Mutating a minibinder against a Nocardioides nucleotidyl transferase domain

The target is a polymerase nucleotidyl transferase domain-containing protein from Nocardioides.

Target sequence: MTGKRARVLEPETFSGAGPRAEALLRHRDEVLDVVQSYGGRDVHVFGSVARGTDHDGSDIDLVFFEDRPVSLLASLWMHRQLNEILGASVDVFAAGELPPRTLDAIAPDAVLL

Starting binder sequence: MKRSKKKLKLKKKIQKLFDEMEDIMYEMAEKDGLDEELVDDDLDFLRDLLDDLDDDDREEVYDLFKELYNFLKKKYRKIKKQ

Predicted starting complex, target first:
Amino acid sequence: MTGKRARVLEPETFSGAGPRAEALLRHRDEVLDVVQSYGGRDVHVFGSVARGTDHDGSDIDLVFFEDRPVSLLASLWMHRQLNEILGASVDVFAAGELPPRTLDAIAPDAVLL
Amino acid sequence: MKRSKKKLKLKKKIQKLFDEMEDIMYEMAEKDGLDEELVDDDLDFLRDLLDDLDDDDREEVYDLFKELYNFLKKKYRKIKKQ
């Protein structure tokens, strides 16, 4: 087995144990599918869920990277679908709609879903 | 007669929500770099719903416009606060 390729570390993916984290993990593929249907990719979790401090009242904070611009109405449809799937308040943002300072502030905590 | 008056009030509420959403959406495009063409497309869709209102769907359209209005206000507040 000298020729086996070295294990390539995957990008760090989200894990967590709080109630919002568990809902997010249980529905991970559905969340990714919804975001992809709107032209998004590379969904990241940030905020209390990413830090492991979430509780029953916490928002789930998501940011994605868009392959094409997402309109405000499309953002509403995505918001409705994600809230329904997750049974919780979800704040979802396209990276392009956030000020650079905001992206810099959340980057240390952001974790790929 | 009462139903006619209720339906007229509901259409006026929908129109008011549309006007307020239009203001917010263009302000977001101007200040936050949101694509103005996409804002125009969204508003055209909402305007078509408003123009095509019939008696049977006014409550549903009102609920939708109110939901979108509340969503936009919350989103704008979060973006501006940053």
């Amino acid at each position: 087995m000298t020729g086996k390729r070295a294990r390539v570390l995957e990008p760090e993916t989200f894990s967590g144990a709080g109630p919002r984290a568990e809902a997010l993990l249980r529905h991970r593929d559905e969340v990714l599918d919804v975001v992809q249907s709107y032209g998004g990719r590379d969904v990241h979790v940030f905020g209390s869920v990413a830090r492991g401090t979430d509780h029953d009242g916490s928002d789930i904070d998501l940011v994605f990277f868009e392959d094409r611009p997402v309109s405000l109405l499309a953002s509403l449809w995505m918001h409705r679908q994600l809230n329904e799937i997750l049974g919780a308040s979800v704040d979802v943002f396209a990276a392009g709609e956030l000020p650079p300072r905001t992206l810099d502030a959340i980057a240390p905590d952001a974790v790929l879903l | 007669m009462k139903r006619s008056k209720k339906k007229l009030k509901l259409k006026k509420k929908i129109q008011k929500l549309f006007d307020e959403m239009e203001d917010i959406m263009y302000e977001m495009a101007e200040k936050d770099g949101l694509d103005e063409e996409l804002v125009d497309d969204d508003l055209d869709f909402l305007r078509d719903l408003l123009d095509d209102l019939d008696d049977d769907d006014r409550e549903e359209v009102y609920d939708l416009f109110k939901e979108l209005y509340n969503f936009l206000k919350k989103k704008y507040r979060k973006i501006k606060k940053q």

All structures and outcomes described here are computed predictions, and none has been measured in an experiment.

The first mutant carries F71L and likely wins on binding against the starting design. The binder's F71 lies against target S75, L76 and H79, whereas leucine rests on H79 and R80. Binder L72 now reaches target L76, and binder L46 meets target L73, so the smaller side chain may let its neighbours settle closer. This mutant becomes the incumbent, the design to beat.

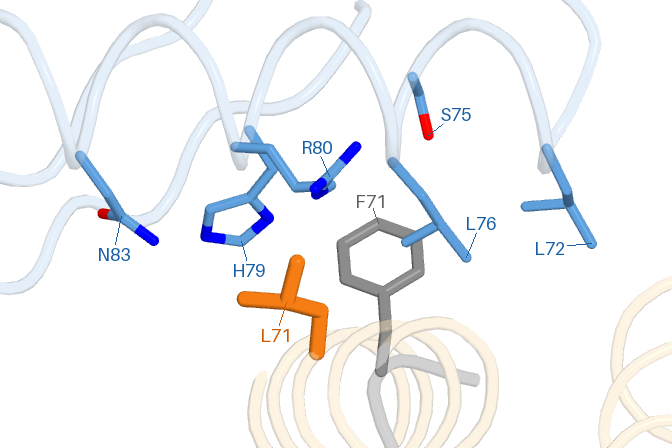
F71L beside target S75, L76, H79 and R80, with the old side chain gray, the new one orange and target residues blue. Each close-up shows one of several predicted models, with close polar atoms joined by dashes; the text goes by what most predictions agree on, which may be fewer bonds.

Per the model, L71F with K75V probably impairs recognition of the target. Phenylalanine resumes its earlier contacts. Valine makes no lasting contact, whereas the binder's K75 hydrogen-bonds to the backbone of target V92, lies against F93 and forms a salt bridge with E97. Both mutations could contribute, and neither is kept.

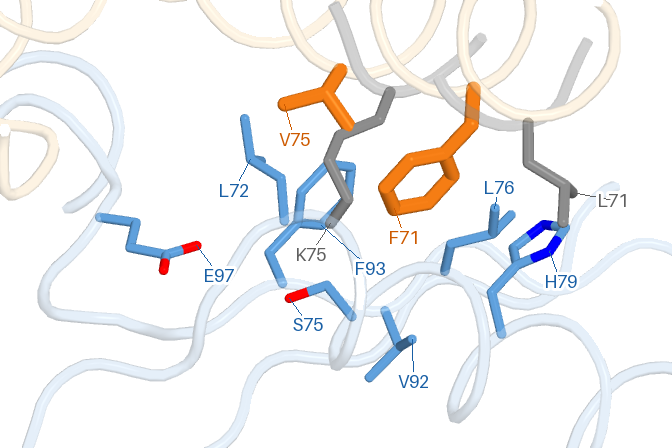
L71F and K75V with target L76, H79, V92, F93 and E97.

The F45R and K74P mutant is predicted to bind far worse. Arginine still touches target L73, but puts a charge against a hydrocarbon surface. Proline gives up the lysine's salt bridges to target D59 and D91 and its hydrogen bond to S89. It may also distort the binder's third helix, where I79 loses hold of target F93.

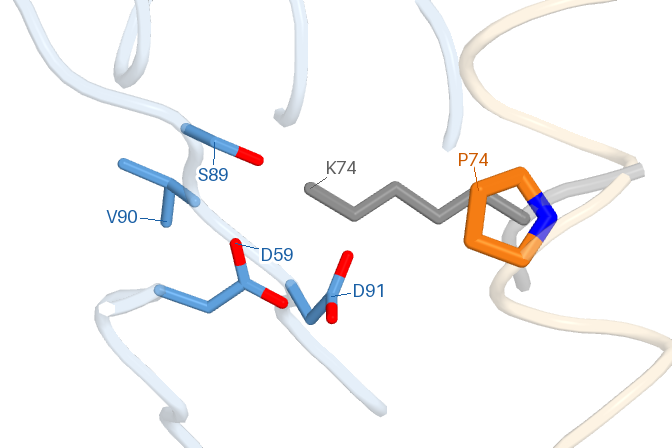
K74P with target D59, S89 and D91.

Against the incumbent, M28T with L68F likely loses on binding. Threonine still touches target L72, and phenylalanine adds target L73 to the leucine's contacts with L76 and W77. Farther along the helix, however, binder K74 and K78 lose their salt bridges to target D59. The bulky ring may displace the helix, or the short, polar threonine may cover target L72 less well.

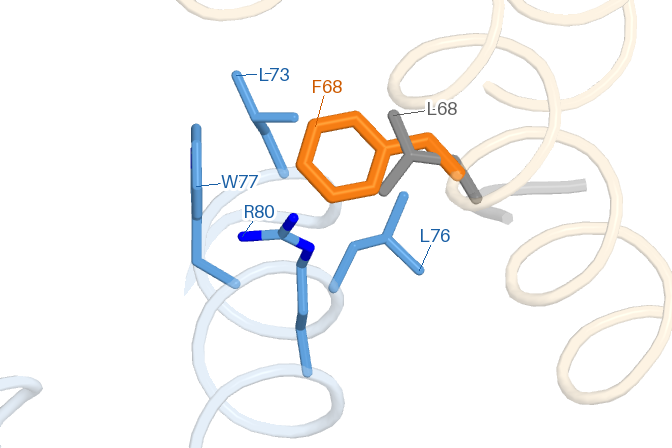
L68F with target L73, L76 and W77.

D32L with Q82L probably enhances recognition by a large margin. The original aspartate only grazes target P99, and the terminal glutamine only brushes R101, T102 and A105. Now binder L32 sits on P99, while L82 nestles against target F46, F93 and T102. Burying these largely nonpolar surfaces plausibly explains the gain, though the share of each leucine is unknown. The new incumbent carries both, along with F71L.

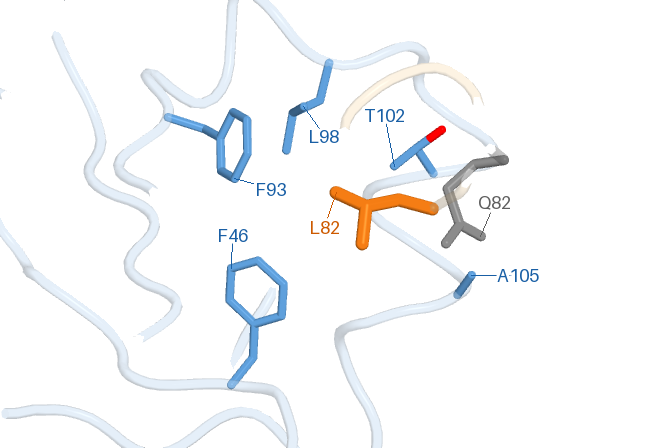
Q82L with target F46, F93 and T102.

The L38F mutant is expected to bind worse. Leucine and phenylalanine both lie against target P69 and S71, so the contacts offer no explanation. The rigid ring may simply fit this loop less comfortably.

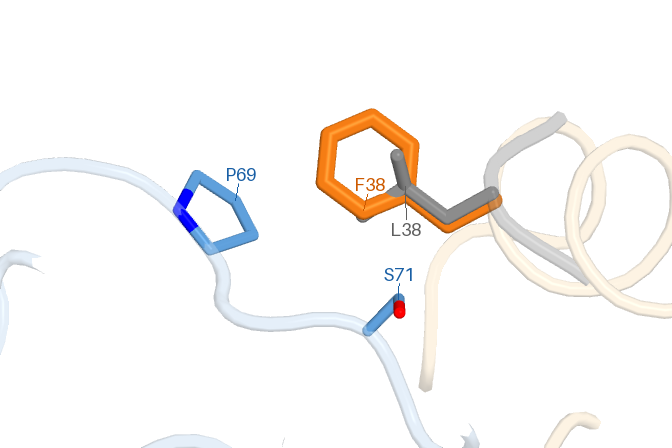
L38F with target P69 and S71.

L38F combined with L64D likely loses to the incumbent on binding. The ring again meets target P69 and S71, while binder position 64 trades contact with target W77 for a salt bridge to R80. Since L38F is unfavorable alone, it could account for the result.

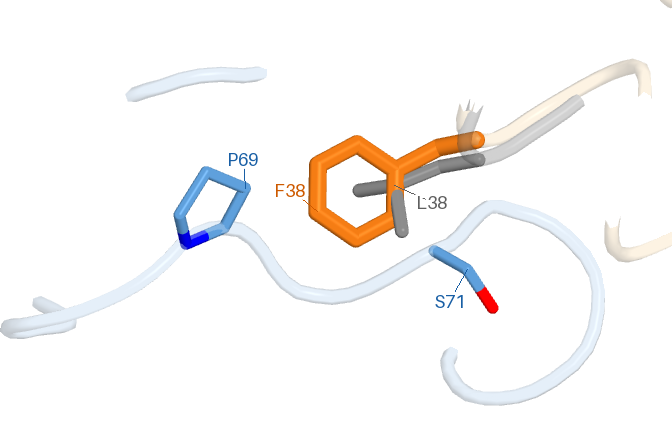
L38F, from the mutant that also carries L64D, with target P69 and S71.

In the model, E67D probably leaves recognition intact. The shorter aspartate no longer lies along target R80 but preserves the salt bridge to it, which suggests that reach matters little here. The incumbent keeps E67.

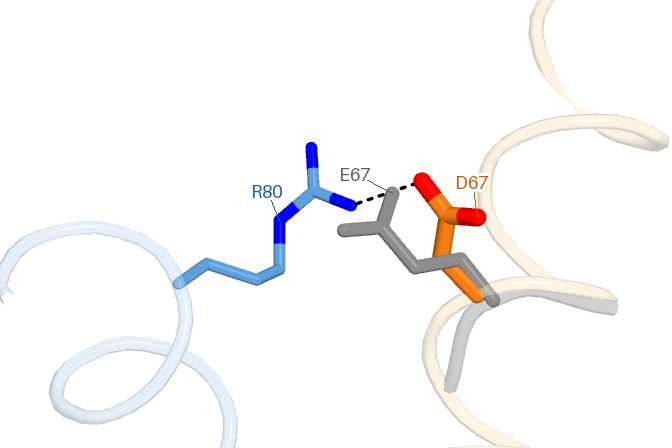
E67D with target R80.

The K74R mutant is predicted to bind about as well as the incumbent. Arginine retains the lysine's hydrogen bond to target S89 and salt bridge to D91, and it also reaches D59. The added ion pair brings no evident benefit, perhaps because water competes for these charges. K74 stays.

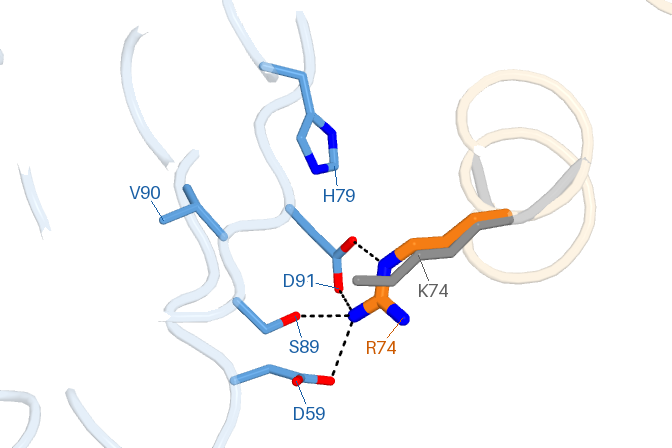
K74R with target D59, S89 and D91.

Against the incumbent, L64D with E67D likely ties on binding. Both aspartates pair with target R80. Binder residues 64 and 68 lose contact with target W77, but binder F45 takes it up. These exchanges seem to balance, and the incumbent is unchanged.

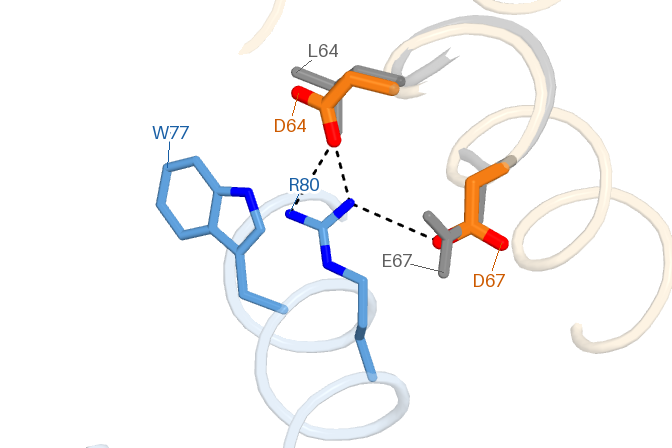
L64D and E67D with target W77 and R80.

E67D with K74R probably has little effect on recognition. Each behaves as it does alone, the aspartate pairing with target R80 and the arginine engaging D59, S89 and D91. The combination is not adopted.

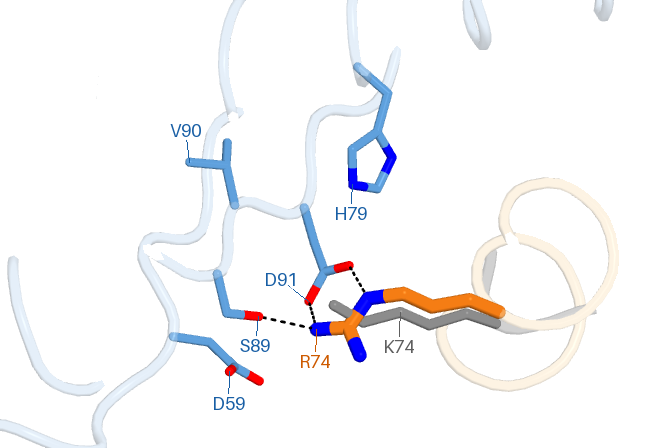
K74R, from the mutant that also carries E67D, with target D59, S89 and D91.

The D42Q and E67D mutant is expected to bind far worse. The binder's D42 hydrogen-bonds to target S71 and to the backbone of target L72 and L73, as a carboxylate does when it caps the start of a helix. Glutamine, longer and neutral, touches S71 but keeps only the hydrogen bond to L72. Because E67D alone is tolerated, the weakened cap is the likely cause.

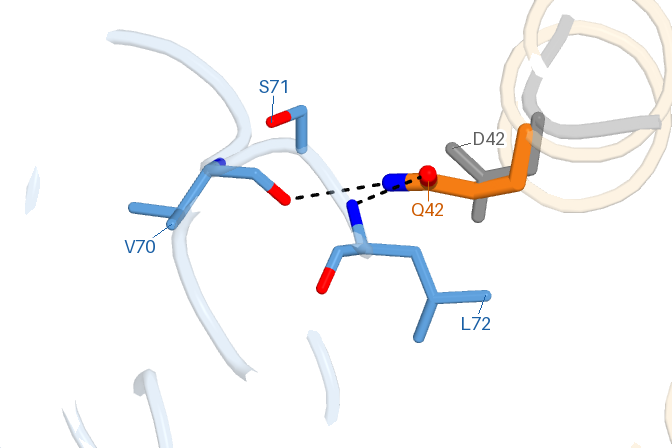
D42Q with target V70, S71 and L72, the old binder superimposed on the new pose.

L68M with L71E likely loses on binding against the incumbent. The binder's L68 spans target L73, L76 and W77, whereas methionine touches only L73. Glutamate gains a salt bridge to target R80 and contact with L76, but leaves H79. The new ion pair apparently fails to offset the poorer nonpolar packing, although the two mutations cannot be judged separately.

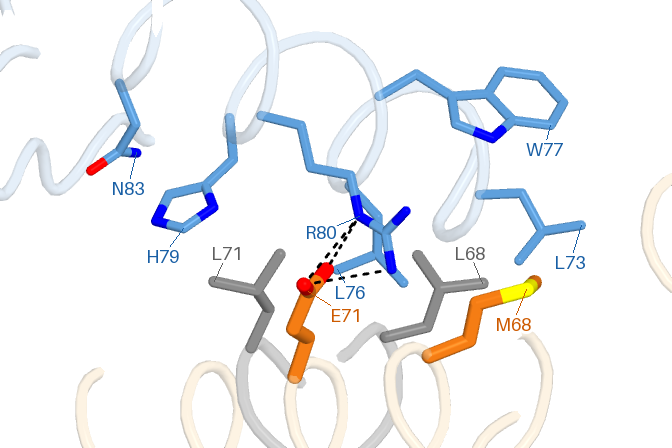
L68M and L71E with target L73, L76, W77, H79 and R80.

Per the model, D42L with L68F probably impairs recognition severely. No reliable bound arrangement emerges, so new contacts cannot be described. A leucine side chain cannot make the aspartate's hydrogen bonds to target S71, L72 and L73, and their loss would fit the D42Q result. L68F also appears in an earlier unfavorable mutant and may share the blame.

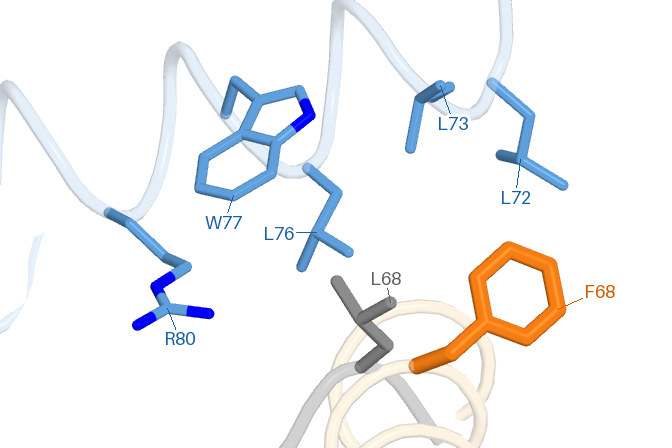
L68F with target L72, L73, L76 and W77.

The D63Y mutant is predicted to bind about as well as the incumbent. Neither side chain makes lasting contact with the target, which probably explains why so large a chemical change matters so little. D63 is retained.

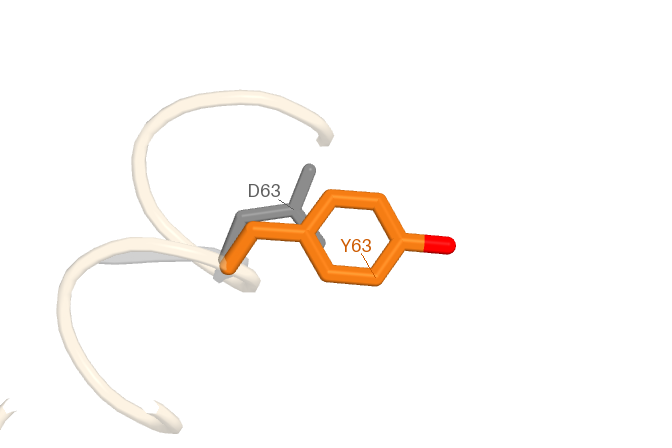
D63Y, with no target residue near enough to be drawn.

On its own, L64D likely ties with the incumbent on binding. Aspartate again exchanges target W77 for a salt bridge to R80, and binder F45 replaces L68 against W77. The tie supports L38F as the liability when the two are combined. L64 stays.

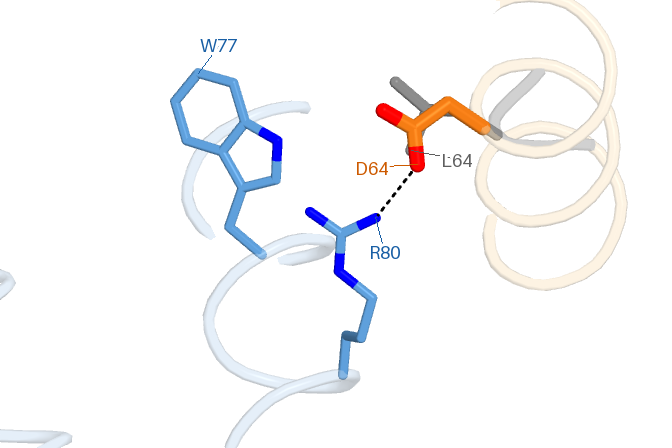
L64D with target W77 and R80.

L72A with I79L probably impairs recognition greatly. Alanine at binder position 72 still touches target L76, but with much less surface. Leucine at 79 keeps target F93 and loses L98. Binder L32, L38 and L68 also part from target P99, P69 and L73 respectively. Such scattered losses suggest a shift in the binder's packing, perhaps around a cavity left by alanine, though neither mutation is examined alone.

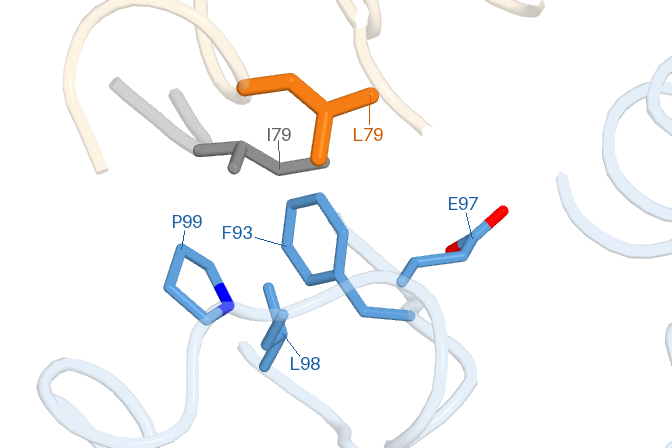
I79L with target F93 and L98.

The best design overall carries D32L, F71L and Q82L. It is predicted to bind far better than the starting design, and its interface is modelled with confidence.

Final binder sequence: MKRSKKKLKLKKKIQKLFDEMEDIMYEMAEKLGLDEELVDDDLDFLRDLLDDLDDDDREEVYDLFKELYNLLKKKYRKIKKL

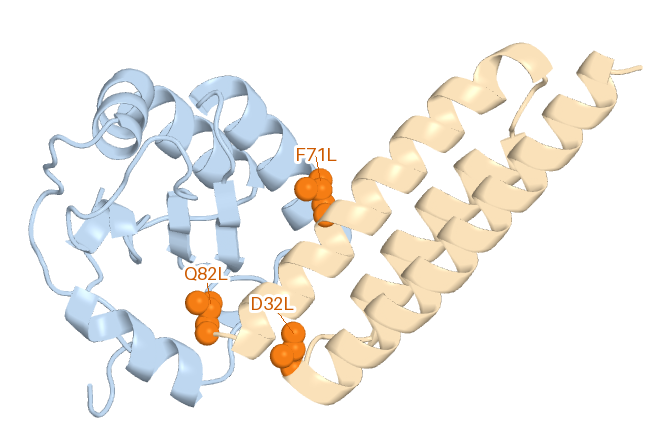
The final complex, with the target pale blue, the binder pale orange and the side chains that differ from the start as orange spheres.

The predictions favor a binder that keeps aspartate at position 42 to cap the target helix at S71, L72 and L73, and surrounds that anchor with nonpolar side chains. Binder M25, M28 and L34 cover target L72, while binder F45, L46, L68 and L72 cover target L73, L76 and W77. Leucine is preferred to phenylalanine at binder positions 38 and 71. Toward the other end of the interface, the favored design has L32 on target P99, I79 on F93 and L98, and L82 on F46, F93 and T102.

The favored charges complement the target's. Lysine or arginine at binder position 74 serves target S89 and D91, binder K75 meets E97, and K78 meets D61 and D91. Either acidic residue at position 67 suits target R80. Extra salt bridges from positions 64 and 74 bring no predicted gain, and neither does tyrosine at position 63.

The predictions argue most clearly against replacing D42 or placing a ring at 38 or 71. On evidence from paired mutations only, they also discourage proline at 74, a charge at 45 or 71, shorter side chains at 28, 72 or 75, and exchanging L68 or I79 even for another hydrophobic residue.